Substitutions in a minibinder against an actinomycete O-methyltransferase

The target is an O-methyltransferase from Actinomycetes: MIQGGDVRREEADQEAVEIVPRLRPGGLVVLDNVFLAGRVFDPAYQEEHHLAMRRLNDAIVGDERVEAVMLPVRDGVTLARKR

The starting binder is: SSEELKQAVQKFFRSLLEAAGLDASEETGKVKEIDDDVEFYFERSPEGGGVTLIVSFNEDNEEDIEAFKEAFAEFIRRYSDDDSALELFDRLFD

A model of the two together, with the target as the first chain:
Amino acid sequence: MIQGGDVRREEADQEAVEIVPRLRPGGLVVLDNVFLAGRVFDPAYQEEHHLAMRRLNDAIVGDERVEAVMLPVRDGVTLARKR
Amino acid sequence: SSEELKQAVQKFFRSLLEAAGLDASEETGKVKEIDDDVEFYFERSPEGGGVTLIVSFNEDNEEDIEAFKEAFAEFIRRYSDDDSALELFDRLFD
């Protein structure tokens, strides 16, 4: 049974994993606000959306199908280009 | 295709500049028109706002790639004092 709040968190994780298949070779995805005002780097922040963003960042950076960089601009911008 | 790439770049910059407060509008998630060489759409992350932009380049069209790189460099220079972001961006297109 799917529930509202927890389903949204899991769907966000699922969408992160599915971003790469939507890229064509040479395609680029741009994700805004990936640092959450720096909170993703501070272990004091452990709410679900902090954890979800950390998982998304790890999944994109670790995906061998893309080359990814995280730019320290505003609240963080990730660029990922499909190989 | 060049005109549409300029539109994508402008929307990209506008979206990123204004995206911090986008939770107030439910017009996100609509798909913009897509041509053969450029594909993008707009969606809001459910966990805290944000914009996802997907751009597909014709890899043989260097003019479109350069137009996008130039627009993104302007964004970086406007919001960053650090030129290293431009170098990282350029490496994605090596």
């Amino acid at each position: 049974m799917i529930q509202g709040g927890d389903v949204r968190r899991e769907e966000a994780d699922q969408e992160a994993v599915e971003i790469v298949p939507r890229l064509r070779p040479g395609g680029l995805v741009v994700l805004d606000n990936v640092f959450l005002a720096g909170r993703v780097f501070d272990p004091a922040y452990q709410e679900e959306h902090h954890l979800a963003m950390r998982r998304l960042n790890d999944a994109i950076v670790g995906d061998e199908r893309v080359e990814a960089v995280m730019l320290p601009v505003r609240d963080g911008v990730t660029l990922a280009r499909k190989r | 295709s060049s005109e549409e790439l300029k539109q994508a770049v402008q929307k990209f910059f506008r979206s990123l500049l204004e995206a911090a407060g986008l939770d107030a509008s439910e017009e996100t998630g609509k798909v913009k028109e897509i041509d053969d060489d450029v594909e993008f759409y707009f969606e809001r992350s459910p966990e805290g706002g944000g914009v996802t932009l997907i751009v597909s380049f014709n890899e043989d069209n260097e003019e479109d790639i350069e137009a996008f790189k130039e627009a993104f460099a302007e964004f970086i220079r406007r919001y960053s004092d650090d030129d290293s972001a431009l170098e990282l961006f350029d490496r994605l297109f090596d």

Every structure and binding outcome described here is computed rather than measured.

Introducing methionine in place of Phe72, glutamate in place of Phe75 and phenylalanine in place of Leu92 into the binder decreases its predicted affinity. In the parent sequence, meaning the best design so far, Phe72 rests on target Leu71 and Leu79, Phe75 on target Val73, and Leu92 on target Glu67, Val69 and Leu79. The mutant cannot be placed reliably. A charge beside this largely hydrophobic patch may be costly, though any of the three substitutions could be responsible.

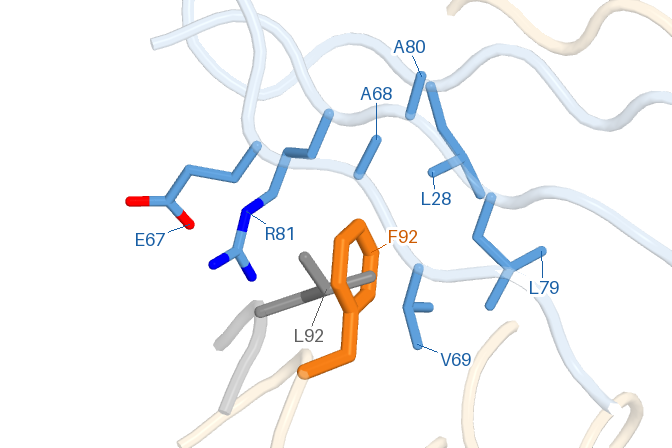
Phenylalanine in place of binder Leu92, near target Glu67, Val69, Leu79 and Arg81, with the old side chain gray, the new one orange and the target's residues blue. In every panel, a dashed line is a polar contact in that particular model; the text follows the consensus of the predictions, so the two can differ.

Per the model, binding with lysine in place of Glu59 moves downward relative to the parent sequence. This binder loop residue only grazes target Pro25, and the charge reversal leaves the binding geometry uncertain. So faint a contact does not explain the loss.

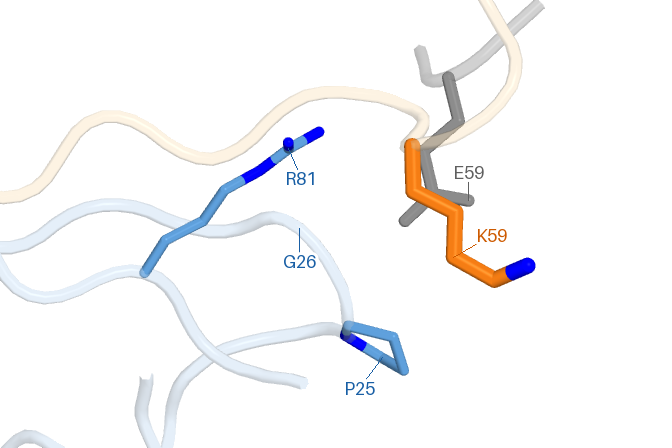
Lysine in place of binder Glu59, with target Pro25, Gly26 and Arg81.

Lysine in place of Leu16, aspartate in place of Glu39 and leucine in place of Ser80 in the binder greatly weaken predicted binding. The original residues respectively lie against target Asp32, form a salt bridge with target Arg24 and touch target Val73. No dependable complex emerges for the mutant. The shorter aspartate may not reach the arginine, or lysine may fit poorly where leucine sat, but these effects cannot be separated.

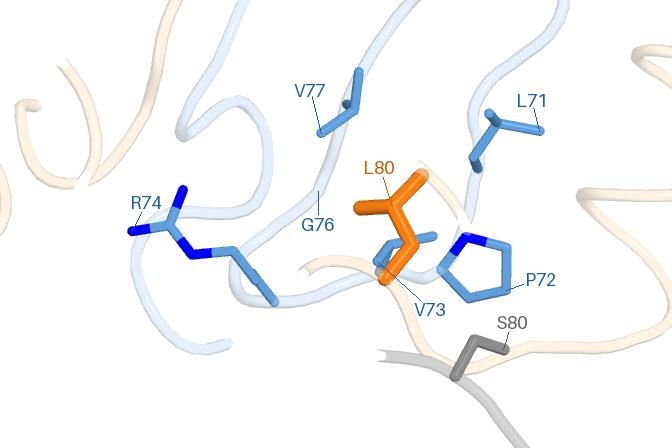
Leucine in place of binder Ser80, overlaid on the earlier design's pose near target Leu71, Val73 and Arg74.

Engineered into the parent sequence, asparagine in place of Gly50 and serine in place of Ala85 tighten predicted binding. On the binder's second strand, Gly50 only brushes target Asp32, while asparagine also reaches lightly to target Asn33 and Met53. Ser85, in the third helix, keeps alanine's contact with target Leu71. The binder shifts, so that its Pro46 meets target His49 and its Glu47 forms a salt bridge with target Arg39, while its Ser80 leaves target Val73. The gain may come from those new loop contacts. Both substitutions are carried forward.

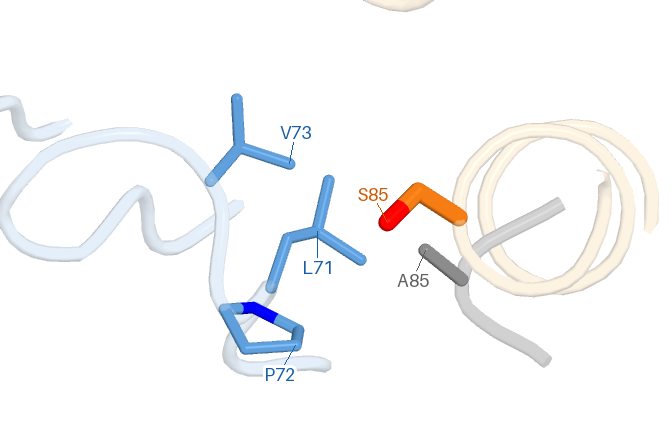
Serine in place of binder Ala85, with target Leu71, Pro72 and Val73.

Introducing serine in place of Asn50 and tryptophan in place of Val55 into this new parent sequence sharply decreases predicted affinity. Serine loses the faint contact with target Met53, while tryptophan keeps valine's backbone hydrogen bond to target Leu28. The binder moves, and its Ile54 trades target Val29 for Ile19. A bulky ring may disturb the seating of the strand, although the serine could also contribute.

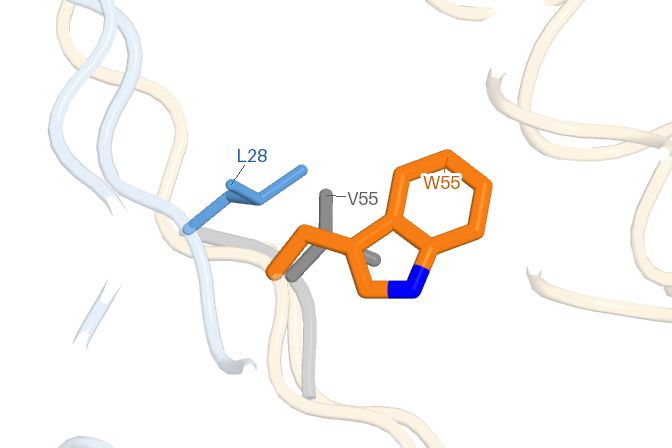
Tryptophan in place of binder Val55, beside target Leu28.

With valine in place of Leu16, valine in place of Leu53 and leucine in place of Val55, modelled binding falls far below that of the parent sequence. Beforehand, binder Leu16 touches target Asp32, and binder residues 53 and 55 pair backbone to backbone with target Val30 and Leu28. The mutant has no trustworthy placement. All three residues stay hydrophobic, which suggests that size and shape matter in or around the paired strand.

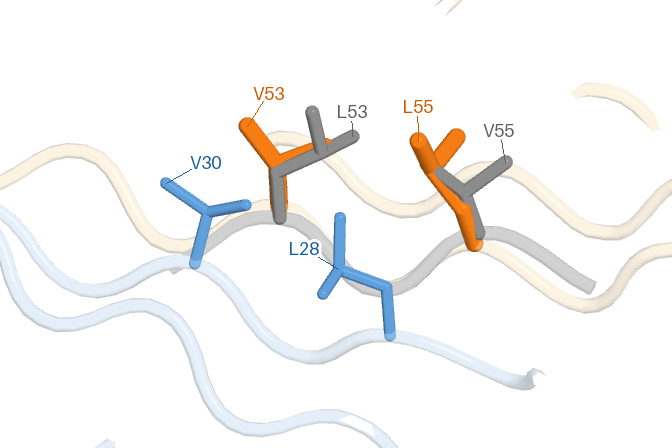
Valine in place of binder Leu53 and leucine in place of binder Val55, with target Leu28 and Val30.

Methionine in place of Leu16, isoleucine in place of Leu53 and alanine in place of Asn58 in the binder strengthen predicted binding. Met16 still touches target Asp32, and Ile53 keeps the backbone bond to target Val30 without leucine's packing there. Binder residue 58 has no lasting target contact either way. Elsewhere, binder Asp37 gains a salt bridge to target Arg24 and binder Val51 settles against target Asp32, while binder Glu47 loses a hydrogen bond to target His49. Isoleucine's preference for strands may help, but no substitution is isolated. All three join the parent sequence.

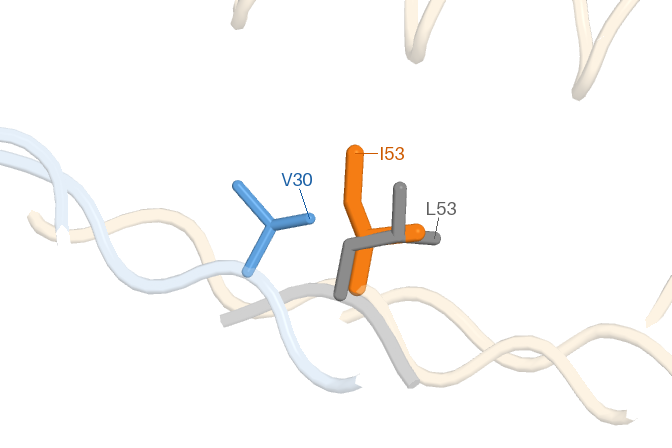
Isoleucine in place of binder Leu53, beside target Val30.

Engineered into the parent sequence, isoleucine in place of Val51 roughly preserves predicted binding. Both residues branch at the beta carbon, which suits a strand, and both make the same backbone bonds and packing with target Asp32. Binder Glu47 regains its hydrogen bond to target His49 without clear benefit, so valine stays.

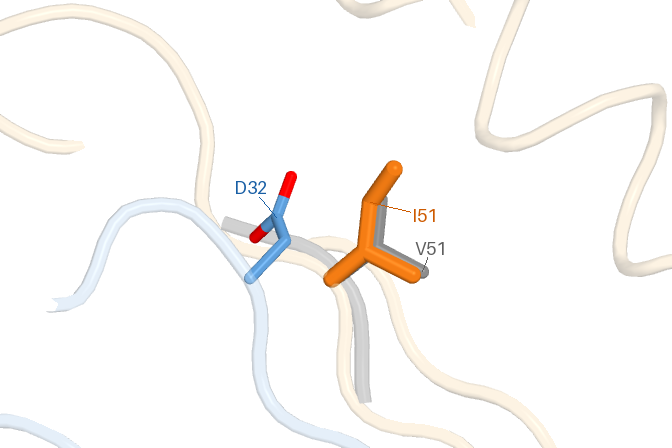
Isoleucine in place of binder Val51, beside target Asp32.

Introducing valine in place of Gly49 into the binder increases its predicted affinity. Glycine's backbone hydrogen bond to target Asn33 gives way to glancing contacts with target Asp32 and Asn33. Nearby, binder Glu47 gains packing against target Leu36 and a hydrogen bond to target His49, while binder Phe75 loses touch with target Val73. Valine is much less flexible than glycine, so it may steady the second strand and the loop leading into it. The substitution is kept.

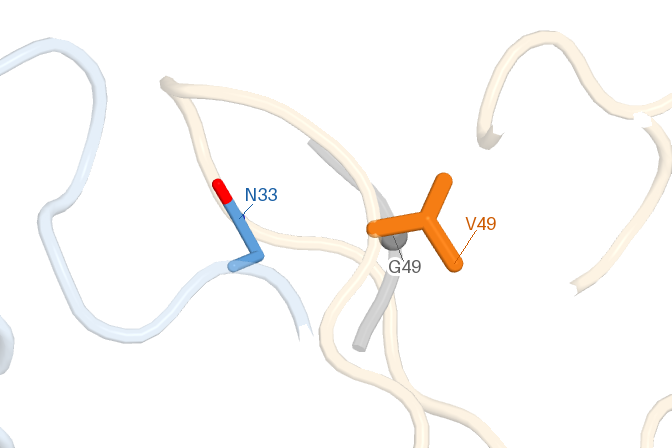
Valine in place of binder Gly49, beside target Asn33.

Per the model, binding with isoleucine in place of Val55 moves neither clearly up nor down. The backbone bond to target Leu28 persists and no other contact changes. This binder position apparently tolerates an extra carbon when beta branching is retained, but the parent sequence keeps valine.

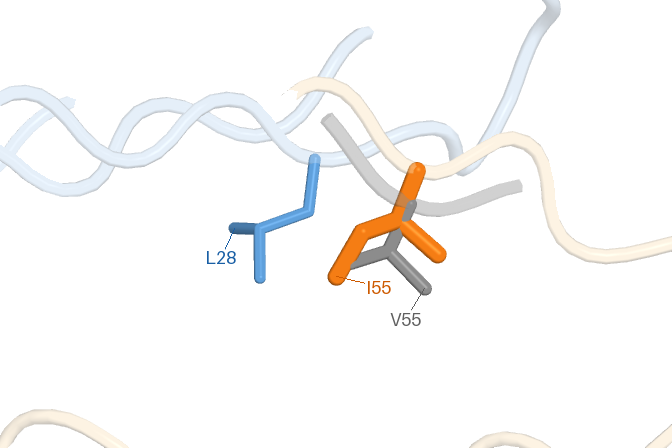
Isoleucine in place of binder Val55, beside target Leu28.

Isoleucine in place of Val49, isoleucine in place of Thr52 and leucine in place of Phe57 in the binder greatly weaken predicted binding. Ile49 grazes only target Asn33, Ile52 keeps threonine's contact with target Leu31, and Leu57 adds target Pro25 and Gly27 to phenylalanine's light contacts with target Gly26 and Leu28. New packing appears elsewhere, including binder Phe72 on target Val30. However, binder Asp37, Ile54 and Ile76 lose their contacts with target Arg24, Val29 and Val73, respectively. Those losses may outweigh the gains, though which substitution causes them is unclear.

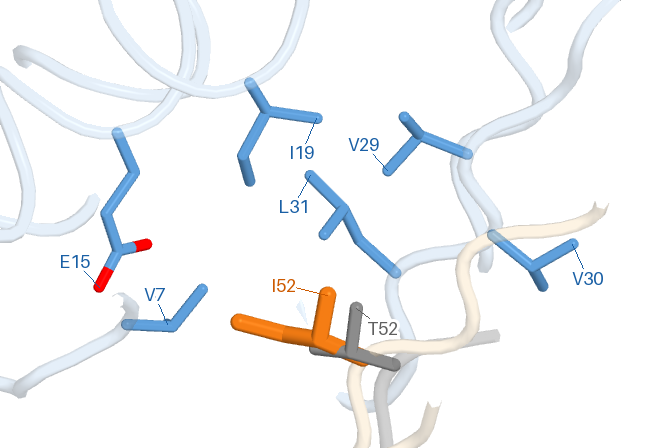
Isoleucine in place of binder Thr52, with target Ile19, Val29, Val30 and Leu31.

Engineered into the parent sequence, lysine in place of Thr28, tyrosine in place of Phe75 and arginine in place of Leu88 leave predicted binding about the same. Binder residue 28, in the first helix, has no consistent target contact before or after. Tyr75 hydrogen bonds to target Arg74, against which phenylalanine packs. Arg88 retains leucine's contacts with target Val69 and Leu71 and adds a hydrogen bond to the backbone of target Met70. The new bonds may only repay the cost of displacing water, and none of these substitutions is kept.

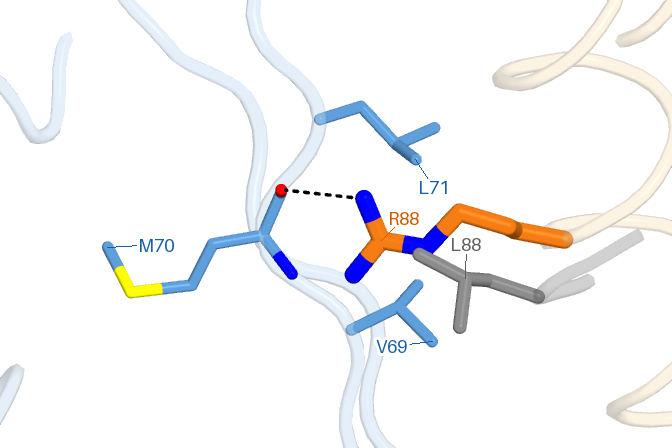
Arginine in place of binder Leu88, with target Val69, Met70 and Leu71.

Introducing isoleucine in place of Val51, now into a binder carrying Val49, leaves predicted affinity essentially unchanged. Backbone pairing and packing with target Asp32 persist. Binder Phe12 and Ala19 pick up contacts with target Val30 and Arg74, while binder Glu47 exchanges packing on target Leu36 for His50. Valine again stays.

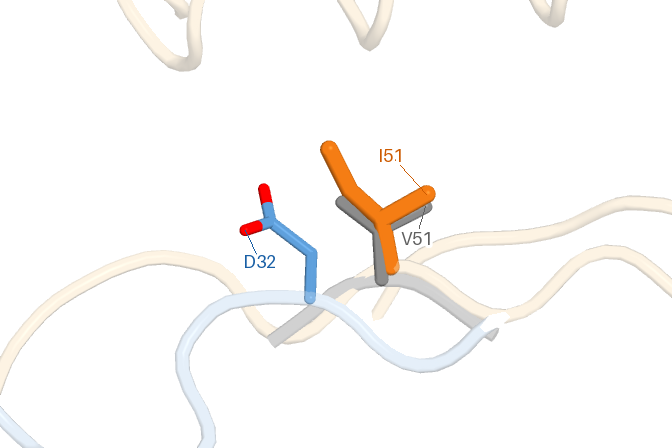
Isoleucine in place of binder Val51, with target Asp32.

With isoleucine in place of Val51 and arginine in place of Leu88 together, modelled binding stays about level with the parent sequence. Ile51 holds on to target Asp32, and Arg88 again reaches the backbone of target Met70 while lying across target Val69 and Leu71. Arginine's long aliphatic stem probably stands in for leucine. Neither substitution is adopted.

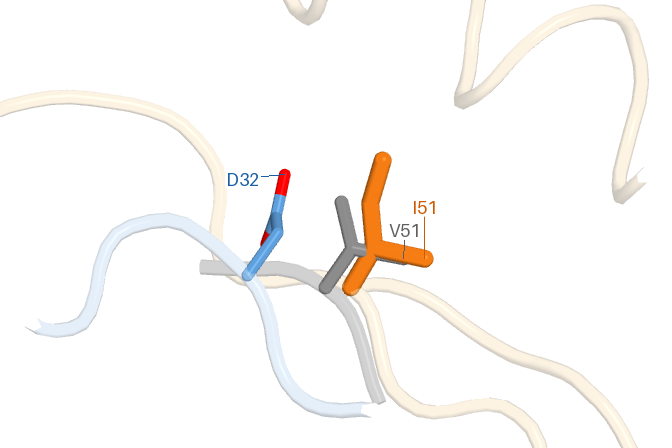
Isoleucine in place of binder Val51, next to target Asp32.

Tyrosine in place of Leu88 in the binder leaves predicted binding much as it is. The ring covers target Val69 and Leu71, as leucine does. Binder Phe12 gains contact with target Val30, and binder Leu92 loses target Val69. The position seems to accept varied side chains with enough nonpolar surface, and leucine remains.

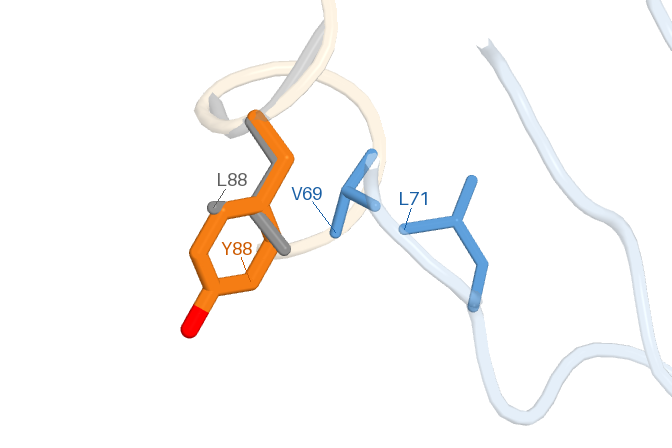
Tyrosine in place of binder Leu88, with target Val69 and Leu71.

Engineered into the parent sequence, tryptophan in place of Phe93 loosens predicted binding. Either ring, at the end of the binder's third helix, lies against target Arg81, and binder Leu92 gains a contact with target Ala68. The contacts do not explain the decline, though the larger ring may fit less comfortably.

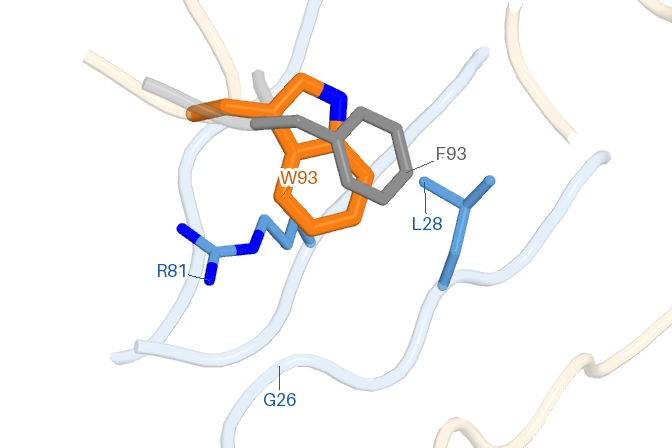
Tryptophan in place of binder Phe93, with target Gly26, Leu28 and Arg81.

The best design overall carries Met16, Val49, Asn50, Ile53, Ala58 and Ser85. It has a confidently modelled interface and is predicted to bind far better than the starting binder.

Its sequence is: SSEELKQAVQKFFRSMLEAAGLDASEETGKVKEIDDDVEFYFERSPEGVNVTIIVSFAEDNEEDIEAFKEAFAEFIRRYSDDDSSLELFDRLFD

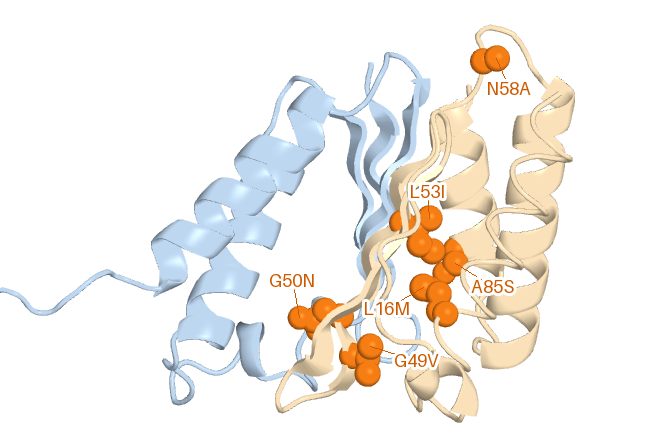
The whole final complex, with the target pale blue, the binder pale orange and side chains that differ from the start as orange spheres.

The predictions favor a binder that pairs a strand with the target's, joining the backbones of binder Val51, Ile53 and Val55 to target Asp32, Val30 and Leu28. Modest beta-branched side chains suit this strand. Valine and isoleucine serve about equally at binder positions 51 and 55, and valine at 49 is the only substitution predicted to help when made alone.

Beside the strand, they favor hydrophobic helical faces: binder Phe68, Phe72, Ile76, Phe89 and Leu92 cover target Leu28, Val69, Leu71, Val73 and Leu79. Binder position 88 accepts leucine, arginine or tyrosine, while 93 prefers phenylalanine to tryptophan. Acidic binder residues complement the target's arginines, with Asp37, Glu39 and Glu47 meeting target Arg24, Arg22 and Arg39 in the final model.

The predictions argue against lysine at binder position 59. Less certainly, because these substitutions come in groups, they also disfavor tryptophan or leucine at 55, lysine or valine at 16, and glutamate at 75. Overall, they favor keeping the paired strand, the hydrophobic cover and the salt bridges together over adding contacts at their expense.